# Nanobody design against an NAD(P)H-hydrate epimerase

A loop arginine stands out at this site on the NAD(P)H-hydrate epimerase from Rhodobacterales: it is the only basic residue on a surface of acidic, small and hydrophobic ones.

Target sequence: MRSLERAAIASGRISGLDLMERAGTGVVEAIGEAWPDFRTPADVPRHAVVLCGPGNNGGDGFVVARLLRRRGWKVTLYLYGDPERLPPDARTNHDRWRRIGTLSALPAAPDFSTADLVVDALFGLGLTRPLTGFGPIFSALATAGRPVLAIDLPSGRDADALPDSVGWPSAPCSLAVTFHREKPLHARLRAEGIGVIVKPIGL

Starting nanobody (VHH): QLQLVESGGGLVQAGGSMRLSCAASGFSSTYALGWHRQAPGKQRELVAKILRRFTLYDDSVKGRFTISRDNTKNTVYLQMNSLKVEDTAVYYCAAQVYEDGQWKNYWGQGTQVTVSS

This is the structural model for those sequences.
Amino acid sequence: MRSLERAAIASGRISGLDLMERAGTGVVEAIGEAWPDFRTPADVPRHAVVLCGPGNNGGDGFVVARLLRRRGWKVTLYLYGDPERLPPDARTNHDRWRRIGTLSALPAAPDFSTADLVVDALFGLGLTRPLTGFGPIFSALATAGRPVLAIDLPSGRDADALPDSVGWPSAPCSLAVTFHREKPLHARLRAEGIGVIVKPIGL
Amino acid sequence: QLQLVESGGGLVQAGGSMRLSCAASGFSSTYALGWHRQAPGKQRELVAKILRRFTLYDDSVKGRFTISRDNTKNTVYLQMNSLKVEDTAVYYCAAQVYEDGQWKNYWGQGTQVTVSS
């Protein structure tokens, strides 16, 4: 997956920024497909809490936040990590978000009590070791009992589903939205009763 | 001790309806309750899942099945309407719990649903 994206970008066929926009658009489409009630008008704006990580998965989260805001959602966005260290495409989408919304540092135990949906954009592909320090956040998500959509895969999971990754701390997940094709982990997620939607991004 | 006890299965004609119940006991908290099914020769698959007021359905059952929860009894229900022969399977109640930094799934014993043509 990452090598196909790099080859397409290197060839000039598409930009990384275009891919990120398509990914975020696909996530917003998947939200409406999985939870049709979110397409129905509500007396008050629906509330999304978006958790952005320090890499390109967080960049996808910034796109989702912007697109949901444009669709009338209330969006609370937290960033884990330093905004000055974001990769270029994630940085661009961080800046686009900042024109229309507020950025806050991810607290140790966020309040999810008013969320209609939580978007987990903390970590996607490339995790090679267990996350540390996210226990309180994952516990708060579990306690709130709100739907959690993971961009690509639940934060903390190994995309390759290697045996040594069994039992790594990970975010709760109702639905994972992945792009182009499933990764090895997604078969395991389906077996665990987690929804999986695959969205095209033009590769 | 943690238990999930299913009831309500049996034989039904195609086009008919059936309601499954699952009583969850011994759980201090659950993230989600739900139903999975396993047809002969196939792997277990999600049917429906409920988190407080939110539900998720497999595409094959949308519009025909309804999941609901009675929090006072910690019981989850699956109302199955417009049943098809393809819905024949063992239906398992499942509880998803976050414990000790990990996600754990607990399963019931299963209840057979057989849809005859």
């Amino acid at each position: 997956m990452r090598s196909l994206e790099r080859a397409a970008i290197a060839s000039g066929r598409i930009s990384g920024l275009d891919l990120m926009e398509r990914a975020g658009t696909g996530v917003v489409e998947a939200i409406g497909e999985a939870w049709p009630d979110f397409r129905t008008p509500a007396d008050v704006p629906r509330h999304a809490v978006v958790l952005c990580g320090p890499g390109n998965n967080g960049g996808d989260g910034f796109v989702v936040a912007r697109l949901l805001r444009r669709r009338g959602w209330k969006v609370t966005l937290y960033l884990y990590g330093d905004p000055e260290r974001l990769p270029p495409d994630a940085r661009t989408n961080h800046d686009r978000w900042r024109r229309i919304g507020t950025l806050s540092a991810l607290p140790a135990a966020p309040d999810f009590s008013t969320a209609d949906l939580v978007v987990d954009a903390l970590f996607g592909l490339g995790l090679t070791r267990p996350l540390t320090g996210f226990g309180p956040i994952f516990s708060a998500l579990a306690t709130a009992g709100r739907p959690v959509l993971a961009i690509d895969l639940p934060s903390g999971r190994d995309a390759d589903a290697l045996p040594d990754s069994v039992g790594w701390p990970s975010a709760p997940c109702s639905l994972a939205v992945t792009f182009h094709r499933e990764k090895p982990l997604h078969a395991r997620l389906r077996a665990e009763g987690i929804g999986v939607i695959v969205k095209p991004i033009g590769l | 001790q943690l238990q999930l006890v299913e009831s309500g299965g049996g034989l039904v004609q195609a086009g008919g309806s059936m309601r499954l119940s699952c009583a969850a006991s011994g759980f201090s908290s659950t993230y989600a309750l739900g139903w999975h099914r396993q047809a002969p020769g196939k792997q277990r698959e999600l049917v429906a899942k409920i988190l407080r007021r939110f539900t998720l359905y497999d595409d094959s059952v949308k519009g025909r099945f309804t999941i609901s929860r009675d929090n006072t009894k910690n019981t989850v229900y699956l109302q199955m309407n417009s049943l098809k022969v393809e819905d024949t399977a063992v239906y398992y109640c499942a509880a998803q719990v976050y414990e000790d930094g990990q996600w754990k799934n607990y399963w019931g014993q299963g209840t057979q649903v057989t849809v005859s043509s």

All structures and binding effects described here were predicted by computation, and none was measured. Numbering runs sequentially along each chain rather than by an antibody scheme. Mutations are always in the binder, and the residues they touch are the target's.

Variant 1. F54→Y and L56→M changed CDR2, where F54 had rested against target F38, D116 and P147, and L56 against A34. This variant was a stronger predicted binder than the starting design and became the current lead. Y54 kept the ring's packing and added a hydrogen bond to D116, while M56 reached W35 and S174. Binder L51 also settled against target G145, R146 and P147. The added hydroxyl, the flexible methionine or both may have helped.

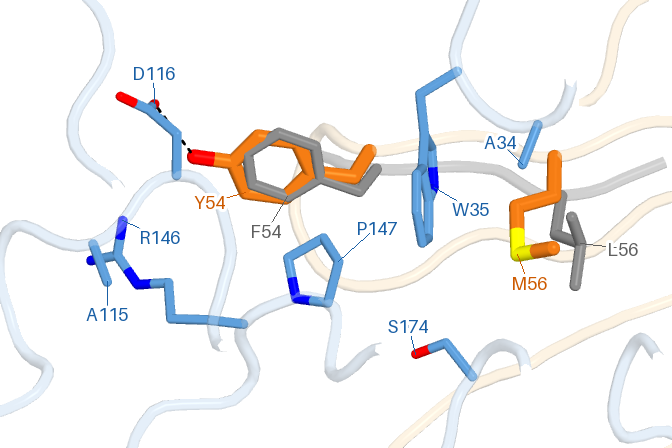
F54→Y and L56→M, with old side chains gray, new ones orange and target residues, including W35, D116 and S174, blue. Each close-up shows one of several predicted models, with close polar atoms joined by dashes; the text goes by what most predictions agree on, which may be fewer bonds.

Variant 2. Y31→I in CDR1 came with L51→S in CDR2. Y31 had touched target A142, G145 and P172 and hydrogen-bonded to S174 and the R146 backbone, while L51 had covered G145 through P147. The bottom line was far poorer predicted binding. The binder could not be placed reliably; shrinking both side chains probably removed too much packing.

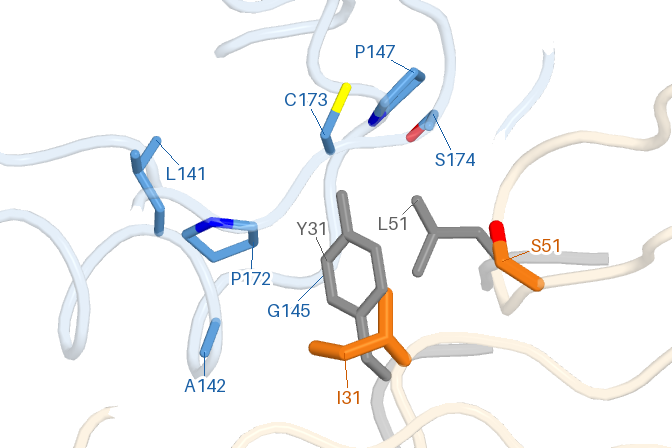
Y31→I and L51→S near target A142, G145, P147 and P172.

Variant 3. T55→L and M56→V replaced a CDR2 threonine that had grazed target A34 and W35 and the methionine lying against W35 and S174. The pair was expected to lower affinity sharply. No dependable complex emerged. Valine may have lacked methionine's reach, though the leucine could also have been responsible.

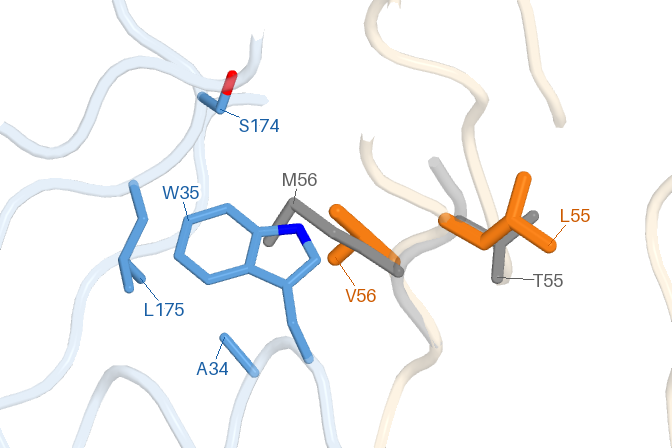
T55→L and M56→V, laid onto the earlier design's pose, near target A34, W35 and S174.

Variant 4. R52→D and M56→Y reversed a CDR2 charge and introduced a ring. R52 had touched target G145 and the similarly charged R146, and M56 had touched W35 and S174. Grafting both onto the current lead greatly loosened its modelled grip and left the pose uncertain. Aspartate might in principle have suited R146, but lost arginine packing or tyrosine's bulk may have outweighed any attraction.

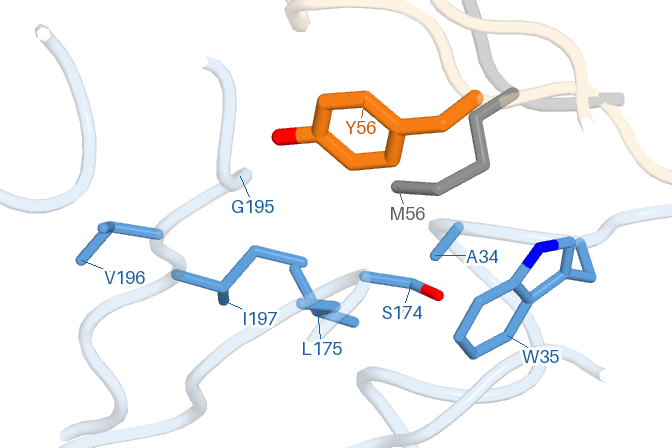
M56→Y near target W35, S174, L175 and G195.

Variant 5. N105→D altered a CDR3 asparagine that had leaned on target E192 and hydrogen-bonded to its backbone. The result was a much weaker predicted binder, with no trustworthy pose. Aspartate is nearly the same size, so the likely causes were the loss of the amide's hydrogen-bond donor and a negative charge placed beside a glutamate.

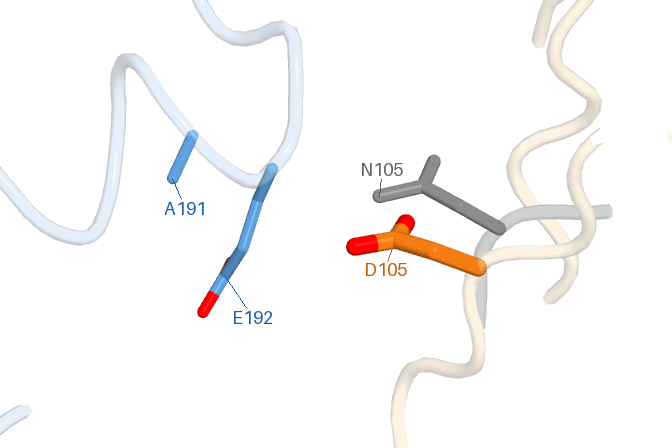
N105→D beside target A191 and E192.

Variant 6. M56→V and N105→R changed the residues that had met target W35 and S174, and E192, respectively. The prediction came down to far poorer binding. There was no reliable structure to inspect. An opposite charge near E192 was not enough in this pairing; the short valine, the loss of asparagine's fit or both could have been at fault.

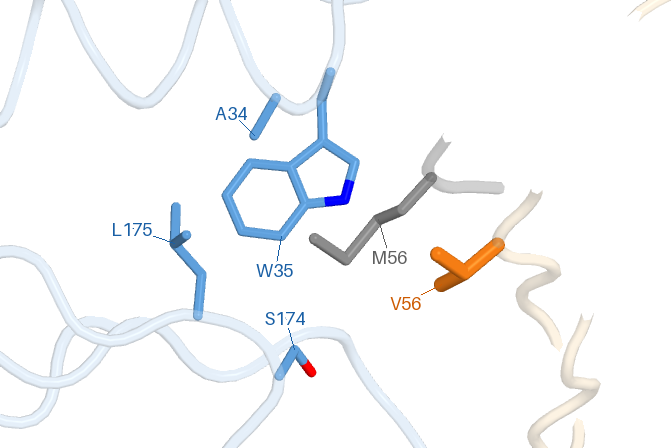
M56→V near target A34, W35, S174 and L175.

Variant 7. T30→N changed a CDR1 residue that had made no lasting contact with the target. The mutation was expected to raise affinity and was carried into the current lead. N30 hydrogen-bonded to the target T143 backbone, plausibly because its amide reached farther than threonine's hydroxyl. Binder Y57 gained a backbone hydrogen bond with target A34, and binder Y57 and K62 met target P36. Binder Y31 gave up target G145, R146 and P172, so a wider shift may have contributed.

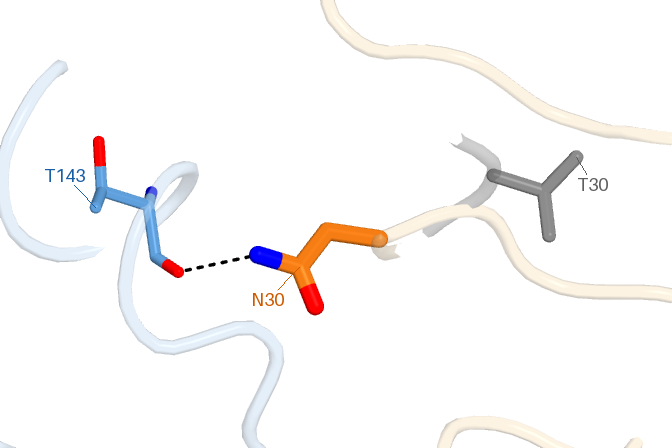
T30→N beside target T143, with the old binder laid onto the new pose.

Variant 8. Y54→Q was paired with M56→I. Y54 had packed against target F38, D116 and P147 and hydrogen-bonded to D116 and R146, while M56 had nestled among A34, W35, S174 and L175. Adding these to the current lead loosened its predicted grip severely. No convincing pose remained, perhaps because glutamine lacked the flat ring or branched isoleucine could not follow methionine's path.

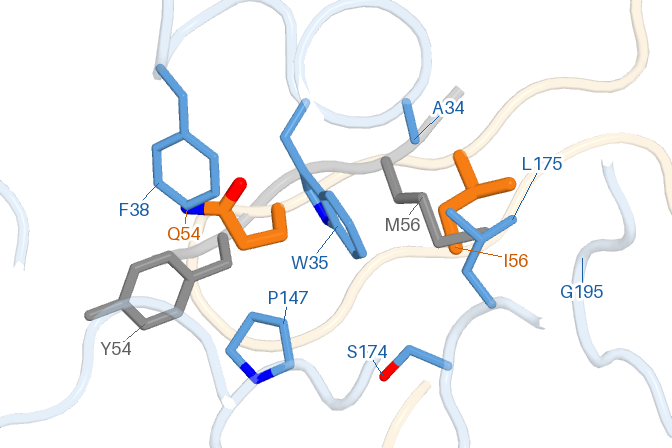
Y54→Q and M56→I near target W35, F38, P147 and L175.

Variant 9. R52→W replaced the arginine lying against target G145 and R146. This variant was a weaker binder in the predictions. W52 touched only R146. Binder Y54 and T55 picked up target D37, but binder K62 left P36 and binder Q96 left G193. Relieving the like-charge pairing apparently did not repay the lost packing.

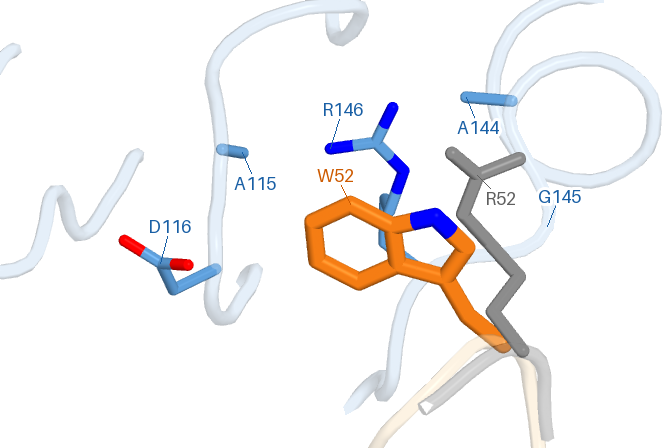
R52→W near target A144, G145 and R146.

Variant 10. N30→H and M56→L replaced the asparagine bonded to the target T143 backbone and the methionine among A34, W35, S174 and L175. The computed verdict was much poorer binding. H30 only brushed A142, L56 kept only A34, and binder Y57 lost target A34 and P36. New CDR3 contacts with target S139 and A142 seemingly could not offset these losses.

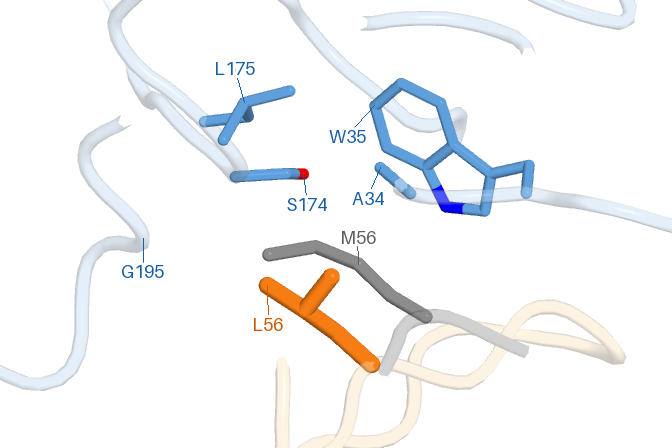
M56→L near target A34, W35, S174 and L175.

Variant 11. Y54→F and M56→L restored the starting residues, where Y54 had bonded to target D116 and R146 and M56 had spanned A34, W35, S174 and L175. The reversal was expected to lower affinity. F54 retained only P147 and L56 only A34. This agreed with variant 1, again without separating the hydroxyl's contribution from the methionine's.

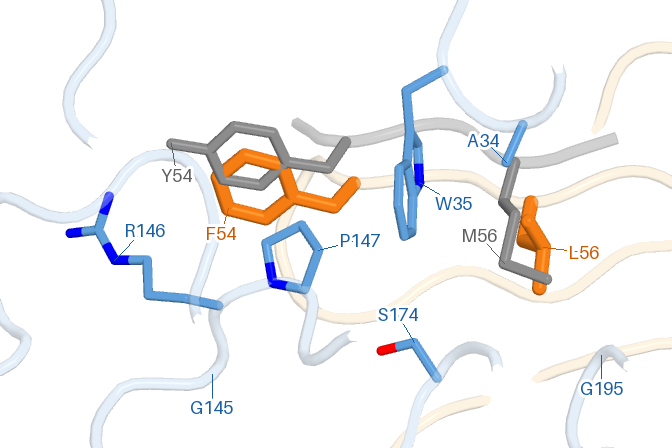
Y54→F and M56→L near target A34, W35, R146 and P147.

Variant 12. L51→F and R53→I altered CDR2, where L51 had touched target G145 and R146, and R53 had formed a salt bridge with D116 close to R146. Grafting them onto the current lead greatly loosened its predicted grip, and the binder's placement became unreliable. Crowding by phenylalanine and loss of the salt bridge were both plausible causes.

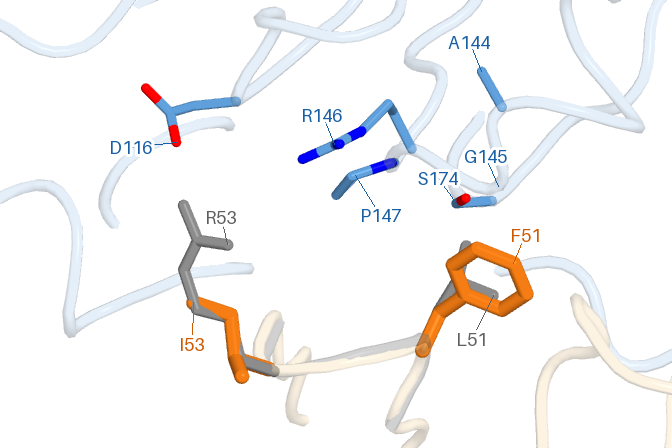
L51→F and R53→I near target D116, G145 and R146.

Variant 13. M56→L came with G101→T in CDR3. M56 had contacted target A34, W35, S174 and L175, and G101 had paired backbone to backbone with S170. This was a weaker modelled binder than the current lead. T101 kept that bond and added packing against P169, but L56 lost S174 and L175, and binder Y57 lost its bond to target A34. The leucine therefore looked the likelier cause.

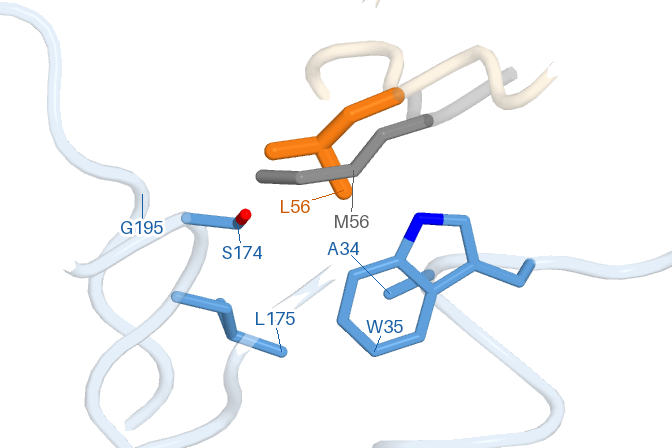
M56→L near target W35, S174, L175 and G195.

Variant 14. Y54→F and Q102→R changed the tyrosine bonded to target D116 and R146 and a CDR3 glutamine that had touched G167 and bonded to the W168 backbone. The bottom line was much poorer computed binding. F54 held only P147, R102 scarcely reached G167, and binder M56 and Y57 left target A34. Lost hydrogen bonds at either mutated position could have explained the drop.

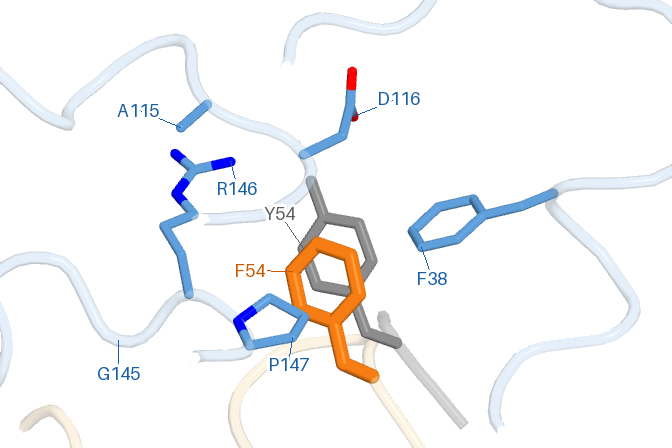
Y54→F near target F38, D116, R146 and P147.

Variant 15. G101→Y and W103→M reshaped CDR3. G101 had bonded to the target S170 backbone, while W103 had lain against P172, C173 and I194 and bonded to the C173 backbone. The pair was expected to raise affinity, and this variant became the current lead. Y101 kept the S170 bond and spread onto G135 and P169, whereas M103 held only P172. Binder L51 regained target P147. The new ring probably outweighed the lost tryptophan contacts, although neither mutation was tested alone.

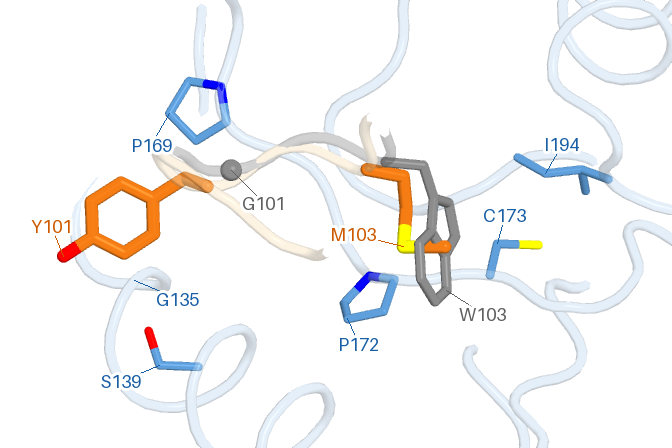
G101→Y and W103→M near target G135, P169, P172 and I194.

Variant 16. R52→Q was combined with Q96→S in CDR3. R52 had rested on target R146 and bonded to the A144 and G145 backbones, and Q96 had bonded to the E192 backbone. Adding both to the current lead loosened its modelled grip. Q52 kept the A144 bond but only touched G145, S96 made no stable contact, and binder K49 lost its bond to target S174. The shorter side chains probably reached the target backbone less well.

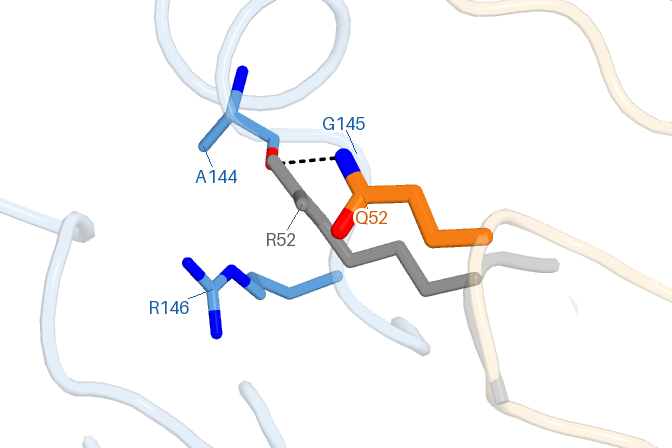
R52→Q beside target A144, G145 and R146.

The best design was variant 15, carrying T30→N, F54→Y, L56→M, G101→Y and W103→M. It was predicted to bind far better than the starting nanobody, with a confidently modelled interface.

Final sequence: QLQLVESGGGLVQAGGSMRLSCAASGFSSNYALGWHRQAPGKQRELVAKILRRYTMYDDSVKGRFTISRDNTKNTVYLQMNSLKVEDTAVYYCAAQVYEDYQMKNYWGQGTQVTVSS

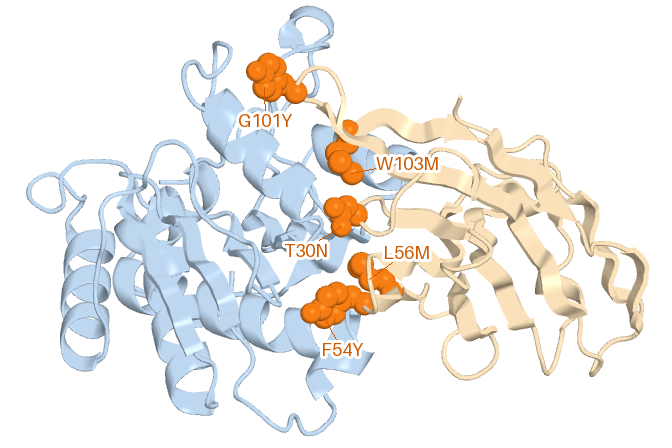
The final complex, with the target pale blue, the binder pale orange and side chains that differ from the start as orange spheres.

The predictions favored a binder that combined close packing with hydrogen bonds to the target's exposed backbone. In CDR2, that meant tyrosine at 54 against target F38, P147 and D116, and a flexible, unbranched methionine at 56 among W35, S174 and L175. Binder L51 and R52 lay along target G145 and R146, and binder R53 paired with target D37 and D116. Elsewhere, the favored design had amides at binder positions 30, 96, 102 and 105 for backbone bonds, and tyrosines at 98 and 101 over target F138, P172 and P169.

Only N30, R52 and N105 were supported by single mutations; the rest depended on paired changes or contacts alone. The predictions counselled against replacing binder M56 or Y54, and against choosing side chains by charge alone: every variant that removed binder R52 from beside target R146, or put either charge at binder position 105, fared worse.